A tyrosine on the target, a DUF4240 domain-containing protein from Alteromonadales, lay between two helices of a 70-residue minibinder, in a site bordered by acidic side chains. All structures and binding outcomes here were computed, and none was measured.

Target: MDENTFWSLIEKVKITSKDDIALRPHVLKNHLLESDPAFIESFNQFLVNCVSKALSNKLKSAVFLIKGYRSDYDFIPYIDYLISEGKTIFEIALHQPDDLADIALANNESYVAIEYRSVVHEAYEELTERDIPDFTFSFPTEDLTSDFNKFELSKEFPKLIEKYGN

Starting binder: SRIEELYRRLNPRDKEEFDAFMRMLLLAAPRSKSKSFLRSLAREFVEKVRNRDADIREAAQEVRDRVERL

Computed backbone of the complex, before any changes:
Amino acid sequence: MDENTFWSLIEKVKITSKDDIALRPHVLKNHLLESDPAFIESFNQFLVNCVSKALSNKLKSAVFLIKGYRSDYDFIPYIDYLISEGKTIFEIALHQPDDLADIALANNESYVAIEYRSVVHEAYEELTERDIPDFTFSFPTEDLTSDFNKFELSKEFPKLIEKYGN
Amino acid sequence: SRIEELYRRLNPRDKEEFDAFMRMLLLAAPRSKSKSFLRSLAREFVEKVRNRDADIREAAQEVRDRVERL
């Protein structure tokens, strides 16, 4: 599987689910069940690699402005949601997260985030009756901040502050 | 319990991270049919805290050991 195939599936899931983002995990699982175990392993590794790329103070600060999340374990599920919005939105999050202010992001993303990753494991287990094999997940060597200064963030993220600021 | 004892020794930042991990794990458990996913979350947490203080590393390992027995 290549990167284009990964993002094509993500986009298909998004389109099929329409406005009901809670359906995204279910739609994803159905597609994976129609594939094979090797495809699911590769899809999982691409998904995990996207999460690893997004683990940055810049994106975490933007997500803090959007959702108020301070810890990595509130932030990481939000990254899963951003991936489910497709390559274009995910690339904005990676490189120009202040421009997320121009996107109509979901308010109920928590139901998508956890299930989006978990259904990949479910699909593999249903086809093989085994745990998905080991995959590589990388955390940054530096701890991500949990201390946010809204004045300093307003200089870095003027659009997000205007849209989500108190 | 062992986890409660370790938790009480965590600094405020590590308490916050452990609490958030546990919230995520508890949210995932009823929504996921996959024990593999729960095991992967626990392994990720151990890896995430690998360079932190011993108390949170030990607490993470204790949670992982319990999840691995599922």
């Amino acid at each position: 599987m290549d990167e284009n195939t990964f993002w094509s599936l993500i986009e298909k899931v998004k389109i099929t689910s329409k406005d009901d983002i809670a359906l995204r995990p279910h739609v994803l699982k159905n597609h994976l069940l129609e594939s094979d175990p090797a495809f699911i392993e590769s899809f999982n590794q691409f998904l995990v690699n996207c999460v690893s790329k997004a683990l940055s103070n810049k994106l975490k600060s933007a997500v803090f402005l959007i959702k108020g999340y301070r810890s990595d374990y509130d932030f990481i599920p939000y990254i899963d949601y951003l991936i489910s919005e497709g390559k274009t939105i995910f690339e904005i999050a990676l490189h120009q997260p202040d421009d997320l202010a121009d996107i109509a992001l979901a308010n109920n993303e928590s139901y998508v985030a956890i299930e989006y990753r978990s259904v990949v494991h479910e699909a593999y287990e249903e086809l093989t009756e085994r745990d998905i094999p080991d995959f590589t997940f990388s955390f940054p060597t530096e701890d991500l901040t949990s201390d946010f200064n809204k004045f300093e963030l307003s200089k870095e993220f003027p659009k997000l502050i205007e849209k989500y600021g108190n | 319990s062992r986890i409660e004892e370790l938790y009480r020794r965590l600094n405020p930042r590590d308490k916050e991270e452990f609490d958030a991990f546990m919230r995520m794990l508890l949210l995932a458990a009823p929504r996921s049919k996959s024990k593999s996913f729960l095991r992967s979350l626990a392994r990720e947490f151990v890896e995430k805290v690998r360079n932190r203080d011993a108390d949170i590393r030990e607490a993470a390992q204790e949670v992982r050991d319990r999840v691995e027995r599922l």

That tyrosine, target Y73, met binder A20, F21 and M24 from helix 2 and F45 and K48 from helix 3. Each round made substitutions in the parent, the best design up to that point.

## Round 1: P30→V, K48→F

With P30→V and K48→F, the binder likely ranked far below the parent. P30, in helix 2, had no steady target contact, while K48 had lain against target Y73 and F139 and formed a salt bridge with D72. The variant could not be placed reliably, so the loss could not be traced to either substitution.

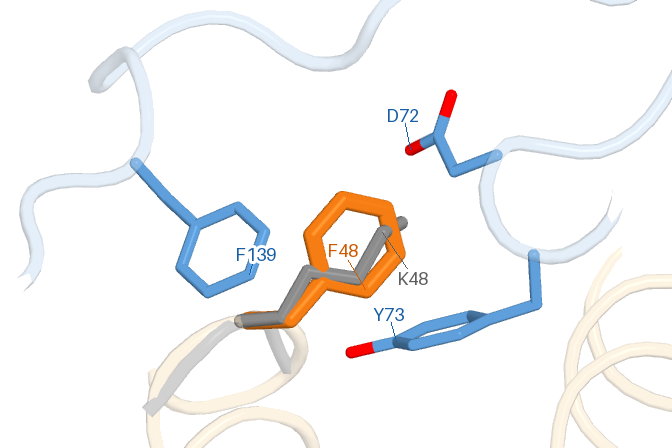
K48→F laid onto the parent's pose near target D72, Y73 and F139, with the old side chain gray, the new one orange and target residues blue. Throughout, dashed lines are the polar contacts of just the one model drawn; the text follows the consensus of the predictions, so the two can differ.

## Round 2: S36→M, R39→Q

With S36→M and R39→Q applied in helix 3, predicted binding was greatly reduced. S36 had hydrogen-bonded to target H121, and R39 had formed a salt bridge with D131. No dependable complex emerged. Methionine lacks the hydroxyl and glutamine the charge, so either could have weakened this polar patch.

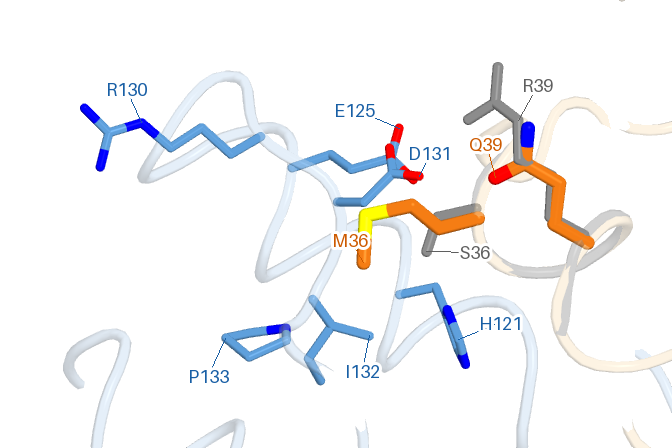
S36→M and R39→Q laid onto the parent's pose near target H121, E125 and D131.

## Round 3: E17→Q, A20→V

Carrying E17→Q and A20→V in helix 2, the binder was predicted to hold the target much more loosely. E17 had sat near the like charge of target D72, and A20 against Y73. The variant's position was uncertain. Any relief from removing the charge was apparently outweighed, perhaps by crowding from the branched valine.

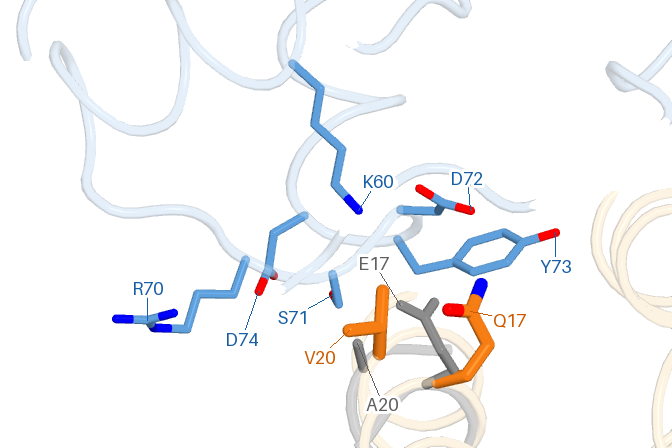
E17→Q and A20→V laid onto the parent's pose near target S71, D72 and Y73.

## Round 4: K48→F

The K48→F variant, set against the parent, was a stronger binder in the prediction and became the new parent. Phenylalanine gave up the salt bridge to target D72 but kept contact with D72, Y73 and F139 and reached I76, L144 and T145. Binder R13 gained salt bridges to D72 and D147, while L27 left target I114.

A ring plausibly suited these partly nonpolar surroundings better than lysine. In hindsight, the loss in round 1 pointed to P30→V, alone or in combination.

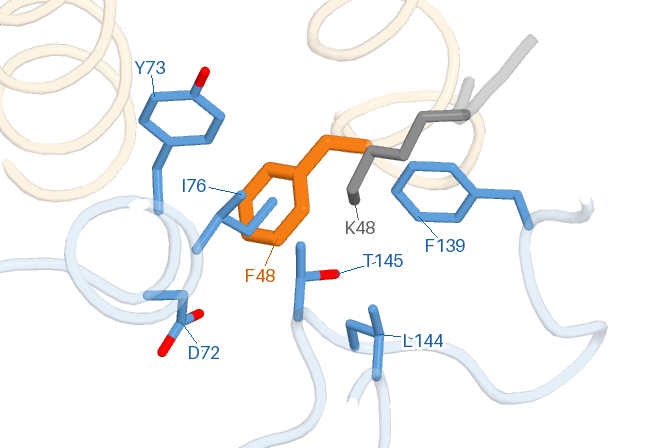
K48→F among target D72, Y73, I76, F139, L144 and T145.

## Round 5: R13→Y, R31→N, R50→I

With R13→Y, R31→N and R50→I, the binder was expected to rank well below the parent. In helix 2, Y13 lost the salt bridges to target D72 and D147, and N31 touched E115 without arginine's charge pairing. Loop residue I50 lost a hydrogen bond to the P140 backbone. Stripping positive charge from opposite an acidic surface was the likely cost, though no substitution was isolated.

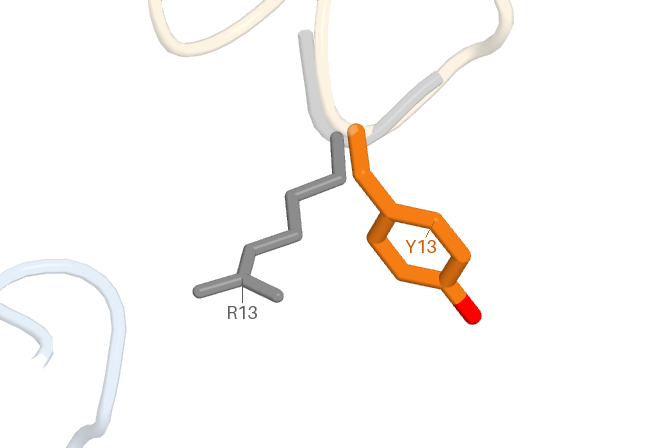
R13→Y with the old binder laid onto the new pose, and no target residue close enough to be drawn.

## Round 6: S34→I, S40→N

With S34→I and S40→N applied, computed binding fell sharply. Loop residue S34 had rested on target H121 and hydrogen-bonded to E125, whereas S40 in helix 3 had only grazed H121. The variant had no reliable pose. Isoleucine could not have supplied that side-chain hydrogen bond, but asparagine may also have contributed.

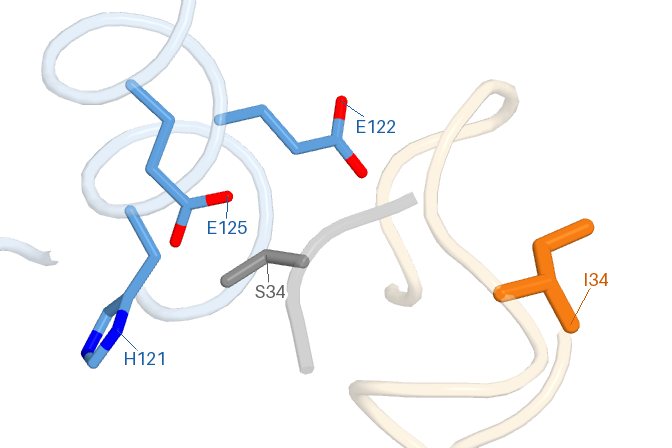
S34→I laid onto the parent's pose near target H121, E122 and E125.

## Round 7: R23→F

With R23→F in helix 2, the binder was predicted to hold the target about as well as the parent. Arginine had only brushed target D74, and phenylalanine settled against Y111 instead. The new aromatic contact brought no evident advantage, and R23 stayed.

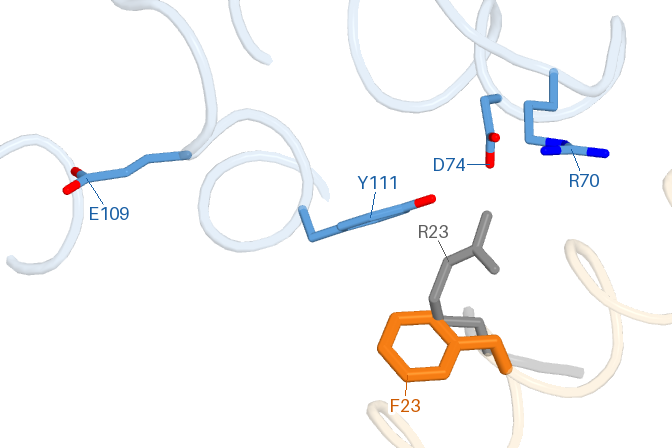
R23→F near target R70, D74, E109 and Y111.

## Round 8: K15→R, M24→F, F48→Y

The variant with K15→R, M24→F and F48→Y was a stronger predicted binder than the parent, and all three were carried forward. Position 15 had no steady target contact before or after. M24 had touched target Y73 and P77, while F24 covered P77 and I114. Y48 stayed against Y73 and F139, let go of I76, L144 and T145, and hydrogen-bonded to D72. Binder R13 switched its charge pairing to D143.

Tyrosine offered both a ring and a donor for the aspartate, and F24 suited its nonpolar neighbors, but the gain belonged to the set.

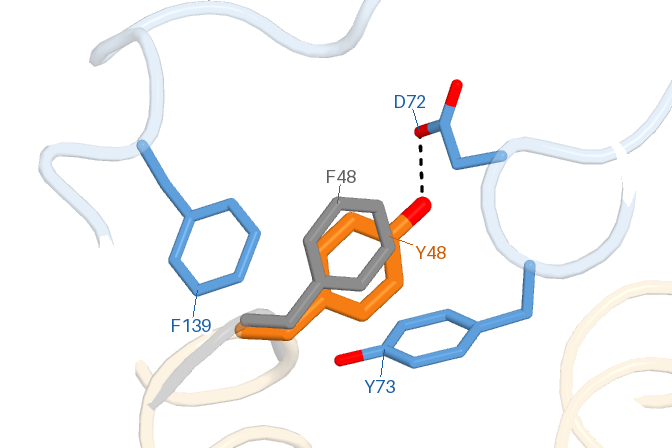
F48→Y near target D72, Y73 and F139, with the old binder laid onto the new pose.

## Round 9: L27→F, R31→I, S40→A

With L27→F, R31→I and S40→A, the binder likely ranked far beneath the parent. L27 and R31 had both touched target I114. In a shifted pose, F27 met D72, F75 and I76, I31 met P77, and A40 met F135, while binder R13 lost D143. The added nonpolar surface apparently favored a different, poorer fit.

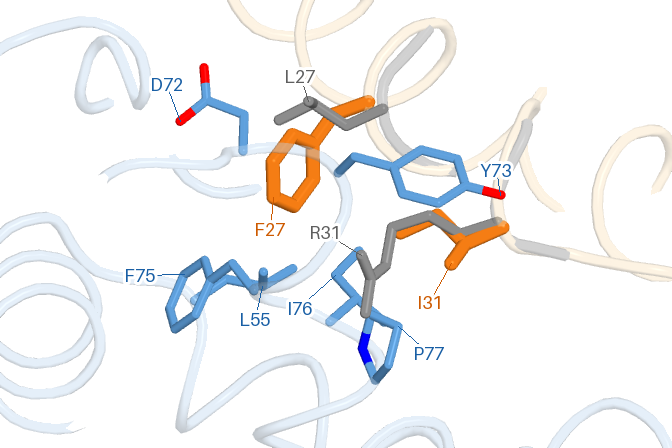
L27→F and R31→I near target D72, F75, I76 and P77, with the old binder laid onto the new pose.

## Round 10: A28→L, E47→L

With A28→L and E47→L applied, predicted binding was enhanced, and this variant became the parent. In helix 2, A28 had scarcely reached target I114, whereas L28 lay against S118. In helix 3, L47 kept the contact that glutamate had made with target F139. The leucines plausibly filled a gap and gave that ring a nonpolar partner, respectively.

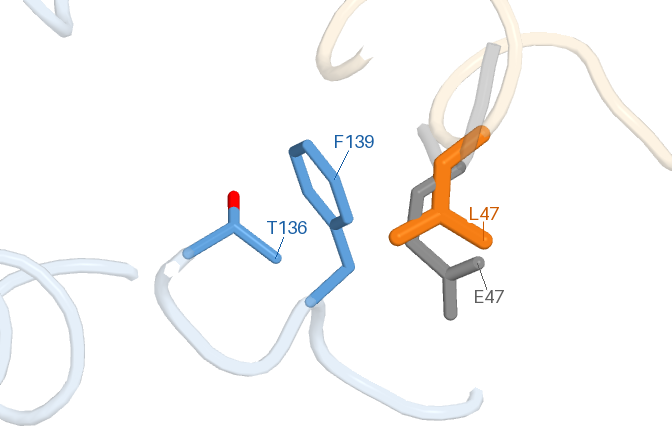
E47→L beside target T136 and F139.

## Round 11: E17→K

With E17→K, the binder was modelled as holding the target far more loosely. Despite the nearby charge of target D72, E17 had fitted against S71 and D72 and hydrogen-bonded to the backbone of D72 and Y73. Lysine yielded no trustworthy pose. Its side chain cannot accept hydrogen bonds from backbone amides, which may have mattered more than complementary charge.

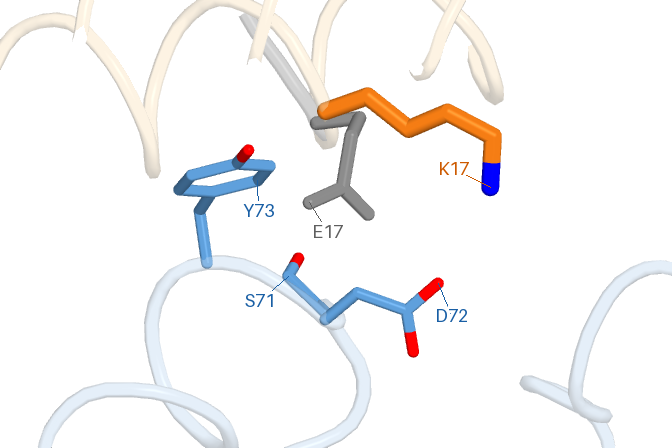
E17→K laid onto the parent's pose near target S71, D72 and Y73.

## Round 12: F24→N, R52→F

The F24→N, R52→F variant was a much weaker binder than the parent by prediction. F24 had covered target P77 and I114, but N24 only skimmed Y73 and P77. In the loop, R52 had been marginally in touch with D143, and F52 met T145. Lost nonpolar packing at 24 was a plausible cause, though it was not tested alone.

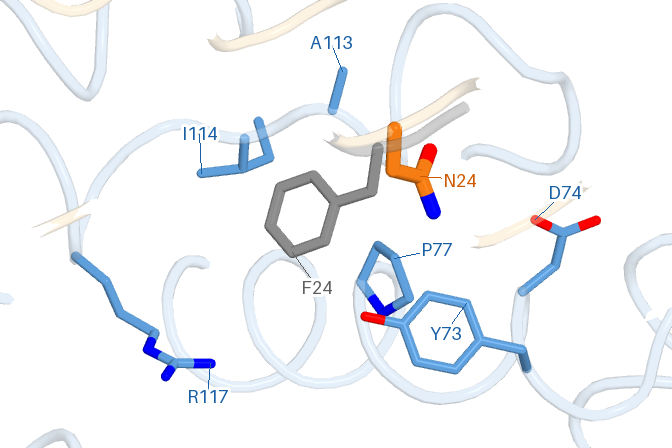
F24→N near target Y73, P77 and I114.

## Round 13: F21→W

With F21→W, the binder likely ranked far below the parent. The larger ring left target Y73 for I76, and more distant contacts disappeared, including the salt bridge from binder R43 to target D134. Tryptophan seemed too bulky to take phenylalanine's place without disturbing the fit.

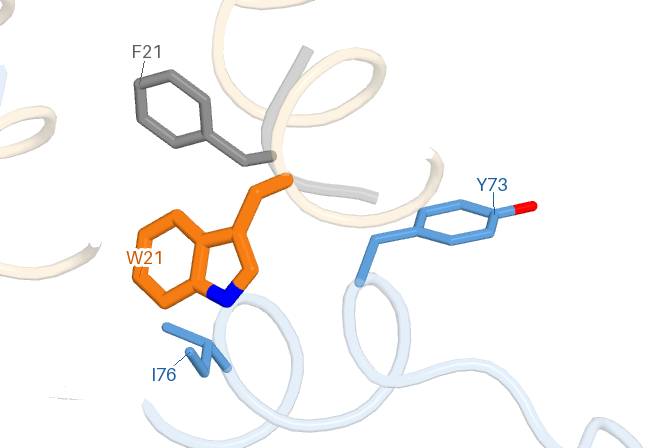
F21→W near target Y73 and I76.

## Round 14: L47→K

With L47→K applied, expected binding was greatly reduced. Lysine hydrogen-bonded to target T136 but left F139, and binder F24 and E44 lost their packing on I114 and Y73, respectively. Both glutamate and leucine at 47 had touched F139, suggesting that covering this ring mattered more than the new hydrogen bond.

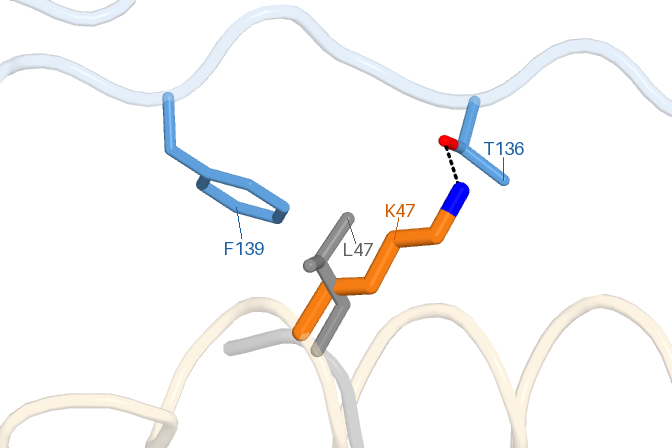
L47→K beside target T136 and F139.

## Round 15: L28→A

With L28→A, the binder was predicted to hold the target more loosely. Alanine lost the contact with target S118 and only brushed I114. This reversal isolated one substitution from round 10 and supported a contribution from leucine's longer reach.

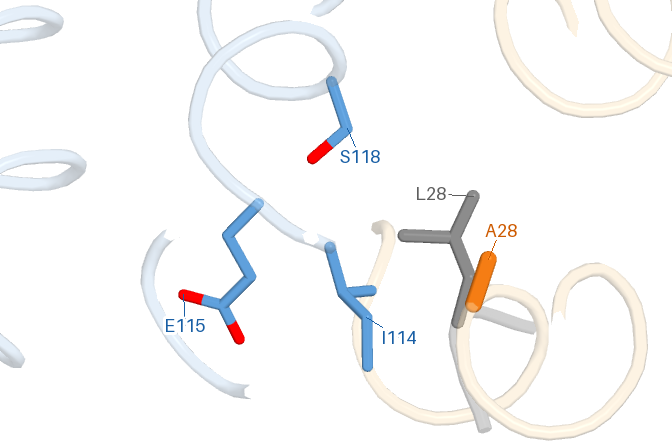
L28→A near target I114, E115 and S118.

## Round 16: E17→R, L41→N

The E17→R, L41→N variant, set against the parent, was computed to be a far weaker binder. E17 had held the target backbone at D72 and Y73, while L41 in helix 3 had only grazed Y73. No reliable complex was found. The result echoed the lysine at 17, although a polar residue at 41 might also have unsettled the binder's fold.

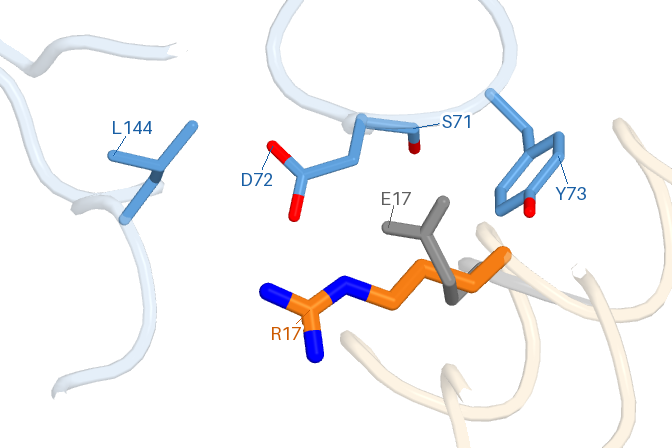
E17→R laid onto the parent's pose near target S71, D72 and Y73.

## Round 17: E16→K, L28→A, R52→L

With E16→K, L28→A and R52→L, the binder was expected to rank far under the parent. Position 16 in helix 2 remained marginal near target S71, A28 again lost S118, and L52 lost arginine's faint contact with D143. The salt bridges from binder R13 to D143 and R43 to D134 also vanished. The drop exceeded that of L28→A alone, implicating the other substitutions, whose own slight contacts did not explain it.

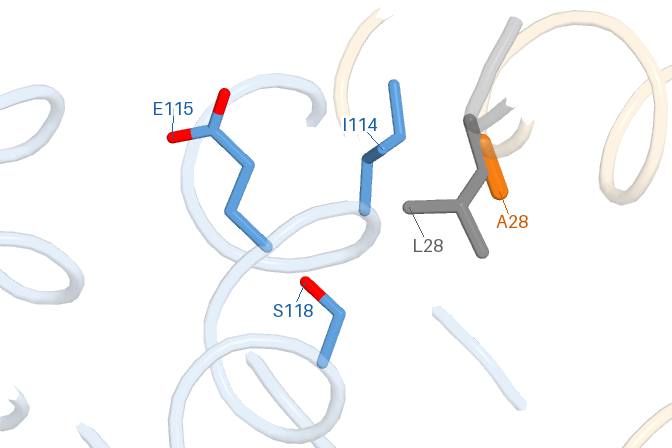
L28→A near target I114, E115 and S118.

## Round 18: F21→K, Y48→E

With F21→K and Y48→E applied, predicted binding dropped steeply. Both rings had lain against target Y73, and Y48 had also touched F139 and hydrogen-bonded to D72. The variant could not be positioned with confidence. Charged side chains presumably suited this aromatic cluster poorly, and glutamate may have repelled D72.

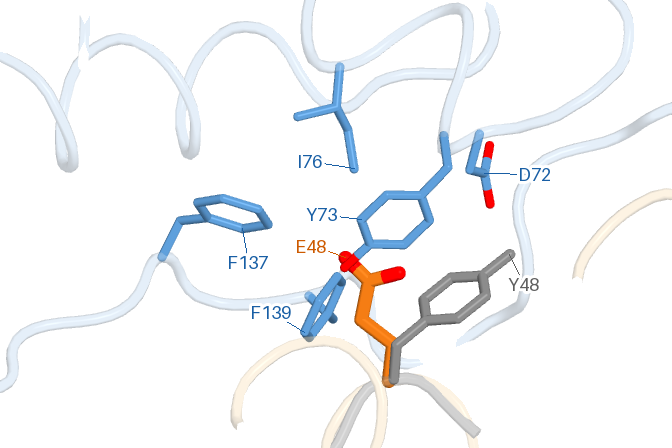
Y48→E laid onto the parent's pose near target D72, Y73 and F139.

## Round 19: L28→Y, R31→A, F45→T

With L28→Y, R31→A and F45→T, the binder was predicted to hold the target much more loosely. Y28 met target I114 instead of S118, A31 lost Y111 and the salt bridge to E115, and T45 lost Y73. The pose shifted, and binder E17 lost its hydrogen bond to the D72 backbone. Shortening the side chains at 31 and 45 probably removed support, though the effects could not be separated.

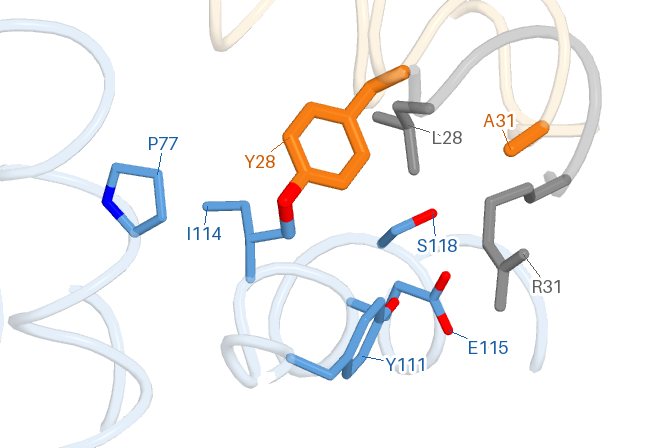
L28→Y and R31→A near target Y111, I114, E115 and S118.

## What the predictions favored

The best design came from round 10 and carried K15→R, M24→F, A28→L, E47→L and K48→Y. Its modelled interface was confident, and its predicted binding was far better than the start's.

Final binder: SRIEELYRRLNPRDREEFDAFMRFLLLLAPRSKSKSFLRSLAREFVLYVRNRDADIREAAQEVRDRVERL

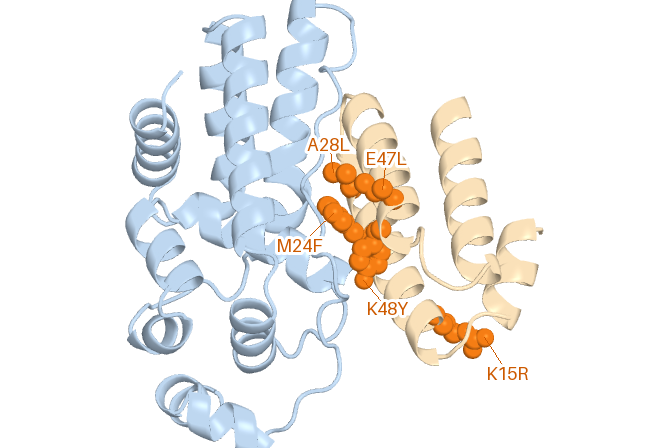
The final complex, with the target pale blue, the binder pale orange and side chains that differ from the start as orange spheres.

The predictions favored a close-fitting, largely aromatic center. Binder A20, F21, F45 and Y48 surrounded target Y73, with Y48 also hydrogen-bonding to D72. F24 covered target P77 and I114, L28 reached S118, and L47 covered F139. Single substitutions supported a ring at 48, phenylalanine over tryptophan at 21, leucine over alanine at 28 and leucine over lysine at 47.

Around that center, the favored design kept polar partners. Binder E17 hydrogen-bonded to the target backbone, E44 paired with R117, and the small serines at 34 and 36 bonded to E125 and H121. Binder R13, R23, R31, R39 and R43 met target D143, D74, E115, D131 and D134, respectively, although R23 was replaceable. Much of the evidence for these polar positions came from combined substitutions.

The predictions argued against positive charge at 17 despite the acidic surroundings, extra bulk at 21, small or charged replacements for the central rings, and trading several polar contacts at once for neutral or nonpolar side chains.